# Mutating a minibinder against a Chloroflexota ester cyclase

An arginine on one of the target's strands stood out at this site, a charged side chain bordering a patch rich in phenylalanine, valine and leucine. The target was an ester cyclase from a Chloroflexota bacterium, and the binder was a helical miniprotein of 78 residues. All structures and binding outcomes here were computed, not measured.

Target sequence: MPDSLRDLIHAYALSRDPQFFAPEATIEQMPVGRVVRGRTAIGAMLRSFYLEAFSNGDERIRGIAVDDIRRIGVVESIFRARHARAALGIPLTQVEVPMIGIYEFEADQIARGRVYFDVVTLLGRFRADTATAPGEGEKGRG

Starting binder: SKEEVLKKARELIEKFFDTNDPKAAVELGKIVQKIPNAEDMKKAVEDLPKPQRKLGLFVAPLFGPPGGNEEILELMRE

Computed backbone of the complex, before any changes:
């Protein structure tokens, strides 16, 4: 018999499809305390994060752990992408975002998610890229 | 108030840009989530120098209002 909870969270992590969430689910971005409520808003947040903030994204799952009794799944992954700098005229720089997601299921849908990642390192990389972009941040004040 | 949120966002973008302070980075992520739409995000950044404006525009899709951002894309065409 397949491990349906493990299979569900694995499929979610590979697709980031909001249909894995219950209609009134929540997801929290823990580094900044942001709570997104409802499948539709979660879908918009997922597209904004995974598809609009970055280009050429590739997410590799490092591990999955499940507790079938409490119906909790944990995904450890590394998201590797370039930030959307091509539209801003700066060289492509690859970032890596280690992430942990903790997902509480009710039946076969995610009811509550919590996502952890190192926001300081990520935003520090964006800052560095904007400060060193050709023609904007050069020494001697361009 | 909305104007207080936009003013604080500008201040945090500039502080984080100038100092790389980790606390400013976290507070920037927190304040951006309070900006209700793309037009207000544009207002928050449009008068900043170009590098600081780009920094705000990188942060917005992570924590800001969801959805496509035609108004923000216009700022990139400068």
């Amino acid at each position: 018999m397949p491990d349906s909870l493990r299979d569900l969270i694995h499929a979610y992590a590979l697709s980031r499809d909001p249909q894995f969430f219950a209609p009134e689910a929540t997801i929290e971005q823990m580094p900044v305390g942001r709570v997104v409520r409802g499948r539709t808003a979660i879908g918009a947040m997922l597209r904004s994060f995974y598809l609009e903030a970055f280009s050429n994204g590739d997410e590799r799952i490092r591990g999955i752990a499940v507790d079938d009794i409490r119906r909790i799944g944990v995904v450890e992954s590394i998201f590797r992408a370039r930030h959307a700098r091509a539209a801003l005229g700066i060289p492509l720089t690859q970032v890596e975002v280690p992430m942990i997601g903790i997902y509480e299921f009710e039946a076969d849908q995610i009811a509550r998610g919590r996502v952890y990642f190192d926001v300081v390192t990520l935003l520090g990389r964006f800052r560095a890229d904007t400060a060193t972009a050709p023609g904007e941040g050069e020494k001697g004040r361009g | 108030s909305k104007e207080e949120v936009l003013k604080k966002a500008r201040e945090l973008i500039e502080k984080f840009f100038d100092t790389n302070d980790p606390k400013a980075a976290v507070e920037l992520g927190k304040i951006v989530q309070k900006i209700p739409n793309a037009e207000d995000m544009k207002k928050a950044v449009e008068d900043l120098p170009k590098p600081q404006r780009k920094l705000g525009l990188f942060v917005a899709p992570l924590f800001g209002p969801p959805g496509g951002n035609e108004e923000i894309l216009e700022l990139m065409r400068e």

That arginine was R34. In the starting model, binder L62 and F63, on helix 4, lay in the neighboring hydrophobic patch, while binder F16 and F17, on helix 1, met target R127. Each mutant was built on the running best and compared with it.

## D18N

D18N was predicted to be neutral. Aspartate and asparagine at this helix 1 position both only grazed target R127, so the charge seemingly contributed little in this pose. The starting design stayed the running best.

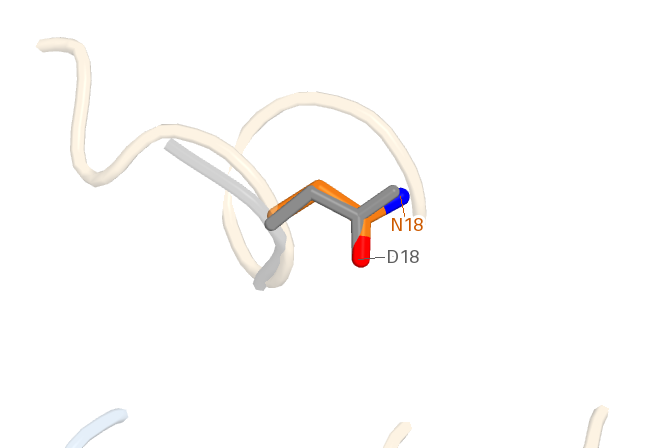
D18N, with the old side chain gray and the new one orange; target residues, blue in these close-ups, are too distant to appear here. These views use one predicted model apiece and draw its polar contacts as dashes; the discussion ignores those that don't recur across predictions.

## P22A

Predicted affinity held steady with P22A, which was not kept. The proline in helix 2 had rested against target V120, which alanine hardly reached. Binder F58 picked up target A53 and F54, perhaps offsetting this and other losses.

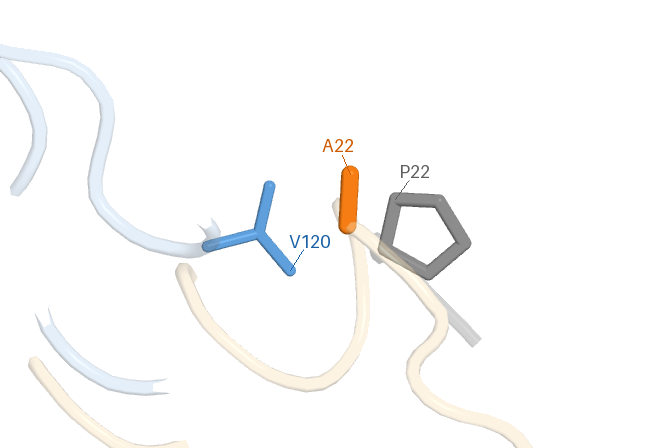
P22A beside target V120.

## G68L

G68L left the modelled interface about as good as before and was set aside. The loop glycine had brushed target E52, and leucine found no lasting partner, so its extra hydrophobic surface apparently went unused.

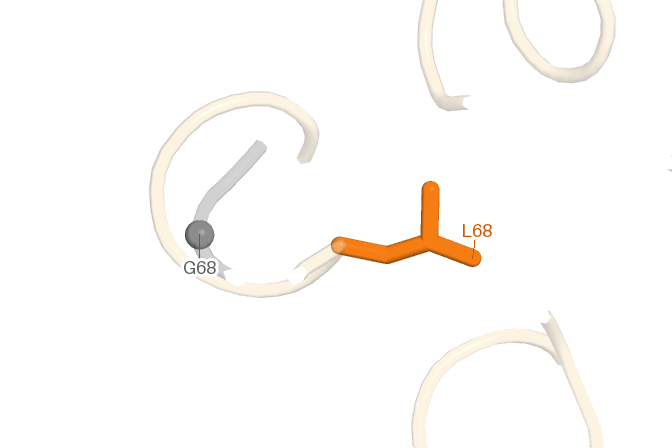
G68L, with the old binder overlaid on the new pose and no target residue close enough to draw.

## F16T, F63E and P66T

This mutant was predicted to bind far worse and was discarded. No reliable pose emerged. Previously, binder F16 had touched target L123 and R127, F63 had nestled among target Q29, V32, F117 and V119, and P66 had met target A44. A carboxylate in that greasy pocket was a plausible culprit, but the mutations were not separated.

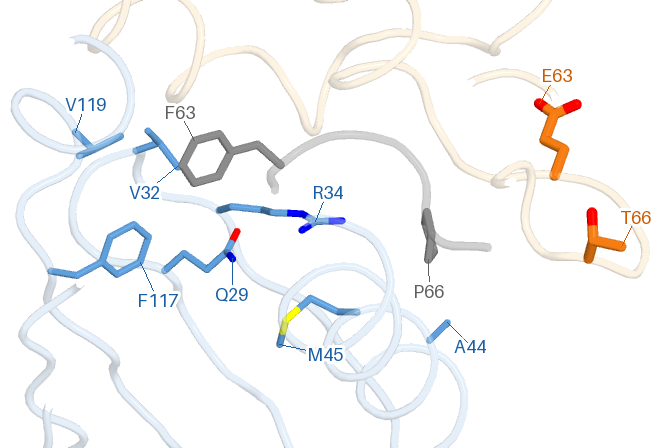
F63E and P66T overlaid on the earlier pose, near target V32, R34, A44 and F117.

## L55R

Predicted affinity fell with L55R, and it was dropped. Leucine on helix 4 had lain against target F126 and R127, whereas arginine kept only F126. The binder moved, and its F16 and F17 lost their backbone hydrogen bonds to R127. Placing a positive charge beside a target arginine may have caused the move.

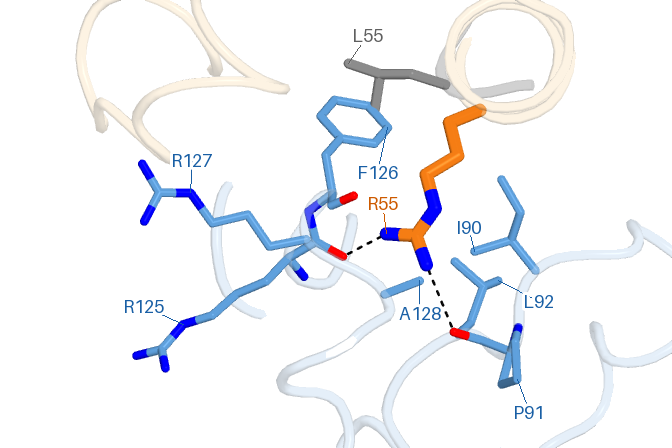
L55R near target R125, F126 and R127.

## F16Y, Q33H and L62A

Predicted affinity dropped sharply for this combination, which was not retained. The binder could not be placed with confidence. Its L62 had sat among target F49, A53, F54, L122 and F126, a space alanine would leave largely empty. However, the contacts of binder F16 with target L123 and binder Q33 with target V32 were also at stake.

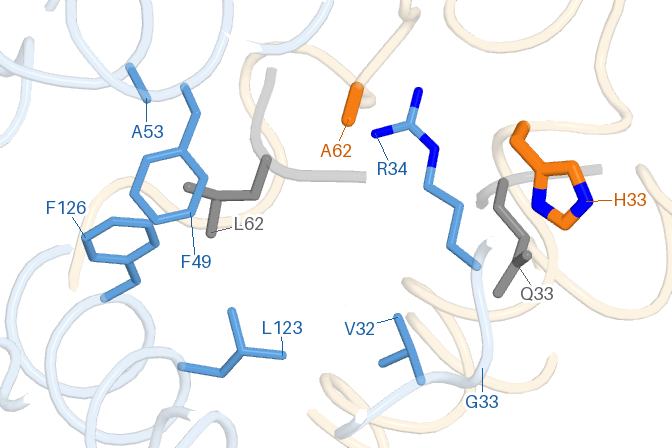
L62A and Q33H overlaid on the earlier pose, with target V32, R34, F49 and F126.

## N20D, Q33F and P66D

The modelled interface deteriorated severely, so these mutations went no further. There was no trustworthy pose to inspect. Binder N20 had touched target R127, Q33 had hydrogen-bonded to the backbone of target V32, and P66 had leaned on target A44. Phenylalanine cannot make that side-chain bond, and aspartate is a poor partner for alanine, but no single cause was isolated.

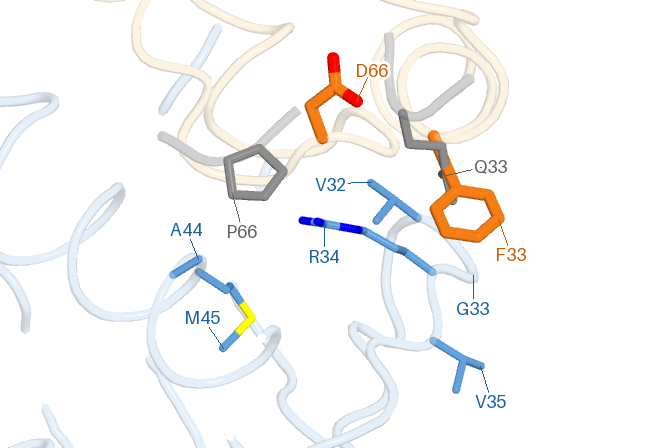
Q33F and P66D near target V32, R34, A44 and M45.

## F63V

F63V was predicted to be strongly deleterious and was rejected. Valine kept the backbone hydrogen bond to target R34 and the contact with V32, but lost Q29, F117 and V119. Being short and branched close to the backbone, it probably filled the pocket poorly and suited the end of helix 4 less well.

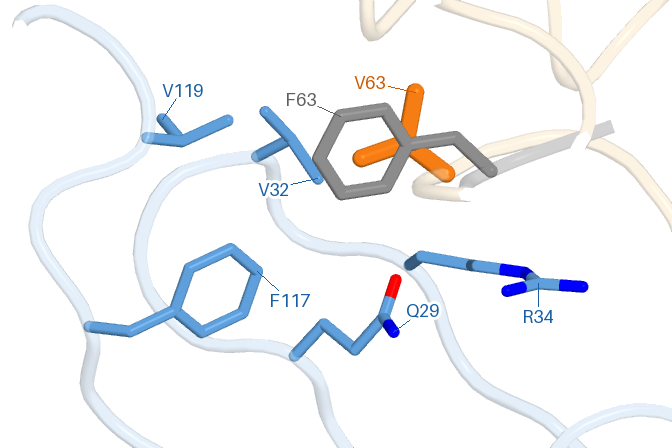
F63V among target Q29, V32, R34, F117 and V119.

## D47G, Q52E and A60Y

Predicted affinity rose, and this mutant became the running best. None of these binder positions, one in a loop and two on helix 4, touched the target consistently before or after. The binder resettled, with its F16 exchanging target R127 for V120 and its F17 gaining F126 and R127. The benefit was presumably indirect and could not be assigned to one mutation.

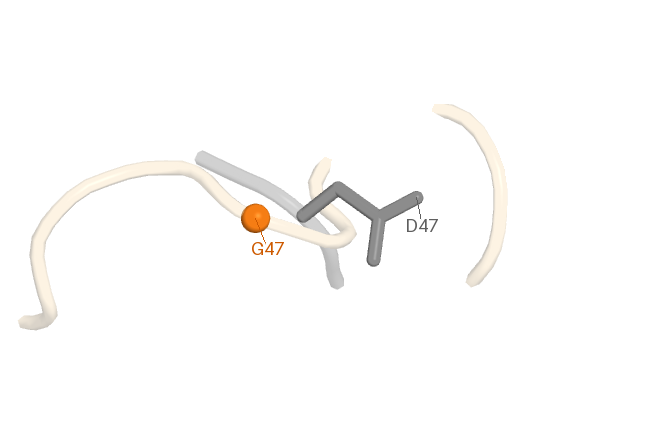
D47G, with no target residue near enough to draw.

## D18N on the triple mutant

Here D18N was predicted to be beneficial, and it was carried forward. Binder D18 had made a backbone hydrogen bond to target R127, while asparagine only skimmed that residue, so the contacts did not explain the gain. The same mutation had been neutral earlier, suggesting that its effect depended on the background.

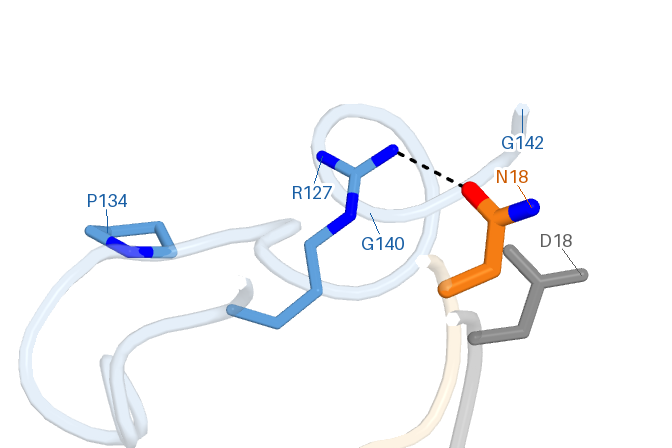
D18N with target R127, P134, G140 and G142.

## A25V

Predicted affinity decreased steeply with A25V, leaving the running best unchanged. Alanine on helix 2 had sat just at the edge of target V119, V120 and L123. Valine pressed against L123, while binder F16 lost V120 and L123 and binder F17 lost F126. The added bulk probably acted as a wedge, holding helix 1 away from the target.

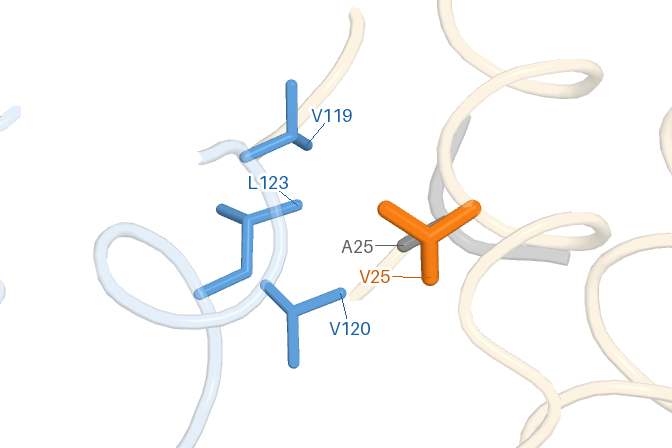
A25V facing target V119, V120 and L123.

## K54T, F63L and R77V

Together these were predicted to be neutral and were not adopted. Binder T54 kept the lysine's contact with target L88 and added T130, and V77 met target A87 where arginine had only grazed R85. Binder L63 traded the phenylalanine's pocket contacts for target L123 but kept the bond to R34. Gains and losses may have balanced as the binder repositioned.

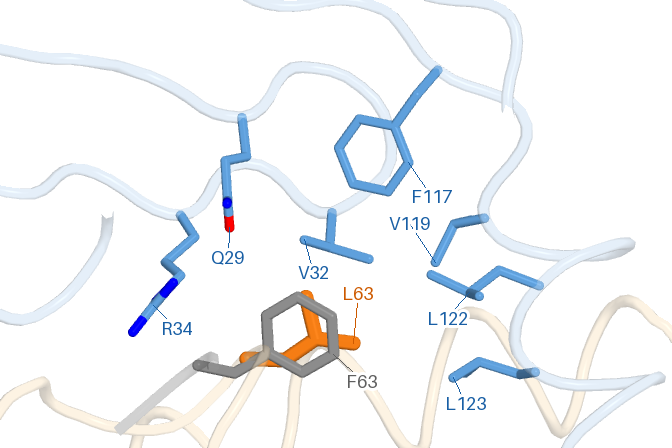
F63L with target V32, R34, F117 and L123.

## P61M

P61M was predicted to bind better and became the running best. Proline on helix 4 had made only glancing contact with target R34 and S48. Methionine lay against target E52 and A53, and binder K54 and M76 gained interactions with target L88. A long, flexible side chain likely covered surface that proline could not reach, and removing proline may also have eased the helix.

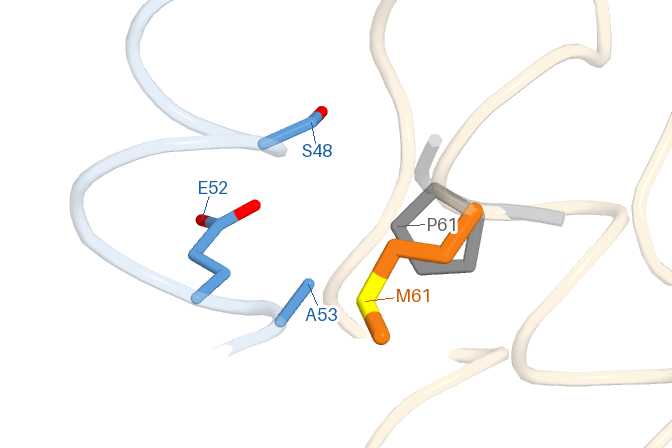
P61M beside target S48, E52 and A53.

## P22K, F58I and P65H

Predicted affinity was essentially unchanged, and the mutant was passed over. Binder K22 still touched target V120, and H65, like proline, scarcely reached target R34. Binder F58 had spanned target A53, F54, H83, L123 and F126, but isoleucine retained only F126. New contacts between helix 1 and target R127 and A131 may have compensated.

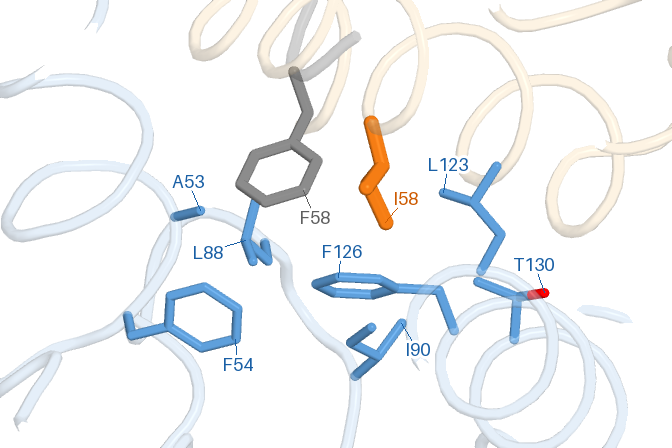
F58I with target A53, F54, L123 and F126.

## F63L

On its own, F63L was predicted to be neutral and was not kept. Leucine held target V32 and the backbone bond to R34 while giving up Q29 and F117. Valine had kept the same partners, so contacts alone did not explain their different outcomes. Leucine's greater length and helix preference might, although the backgrounds also differed.

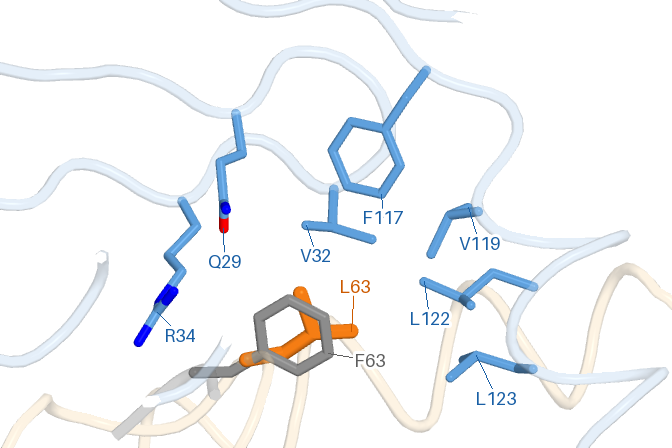
F63L among target Q29, V32, R34 and F117.

## F63M

The modelled interface neither improved nor deteriorated with F63M, so phenylalanine stayed. Methionine preserved the interactions with target V32, F117 and R34 and swapped Q29 for V119. A sufficiently long hydrophobic side chain evidently could substitute for the ring.

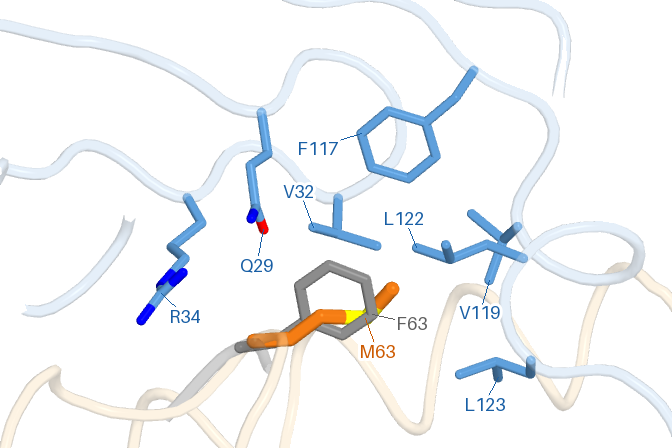
F63M among target V32, R34, F117 and V119.

## P22A with M61 in place

P22A again made no real difference to predicted affinity and was left out. As before, alanine loosened the proline's contact with target V120, which therefore seemed dispensable.

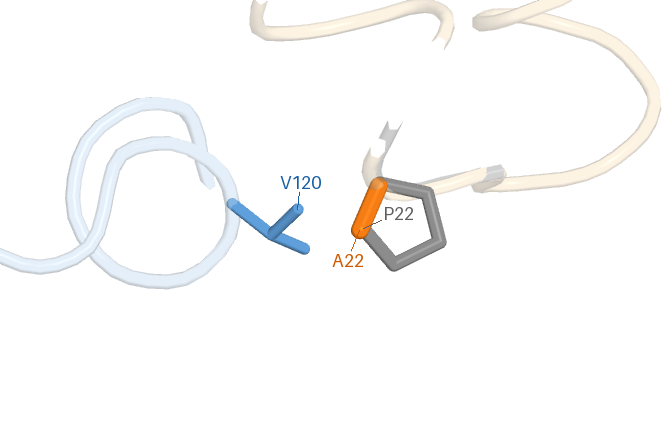
P22A next to target V120.

## F63R

F63R was predicted to bind worse and was not carried forward. Arginine kept the backbone bond to target R34, touched V119, and hydrogen-bonded to Q29 and the V32 backbone, but lost F117. Those new bonds probably failed to repay the cost of putting a charge in a hydrophobic pocket beside R34.

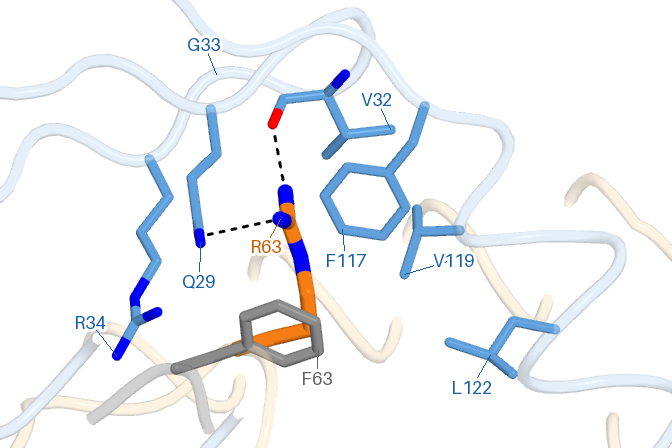
F63R with target Q29, V32, R34 and V119.

## The final design

The overall best carried D18N, D47G, Q52E, A60Y and P61M. It was predicted to bind far better than the starting design, and its interface was modelled with confidence.

Final binder: SKEEVLKKARELIEKFFNTNDPKAAVELGKIVQKIPNAEDMKKAVEGLPKPERKLGLFVYMLFGPPGGNEEILELMRE

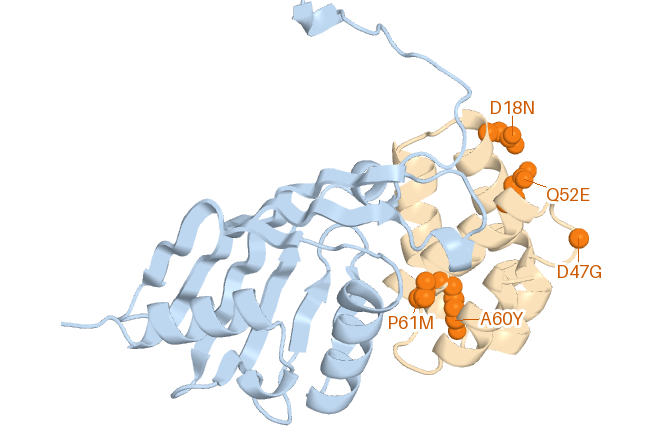
The final complex, with the target pale blue, the binder pale orange and the side chains that differ from the start as orange spheres.

## What this target wants from a binder

The predictions favored a hydrophobic helix 4 at the center of the interface. Binder position 63 did best with phenylalanine, leucine or methionine near target V32, and position 61 preferred methionine to proline against target E52 and A53. Binder L62 sat against target F49, A53 and L122, although it was never mutated alone. Binder F58 made broad contact, yet isoleucine was tolerated there alongside other mutations.

Polar anchors bordered this core in the final model. The backbone of binder residues 62 to 64 bonded to target R34, and binder Q33 bonded to the backbone of target V32. Binder F16 and F17 covered target V120, L123 and F126, an arrangement that appeared to need a small residue at binder position 25.

The predictions argued against valine at binder positions 25 and 63 and arginine at 55 and 63, while position 22 was permissive. They also favored D18N in one background and the D47G, Q52E and A60Y set as a group, so positions with little direct contact were still worth exploring.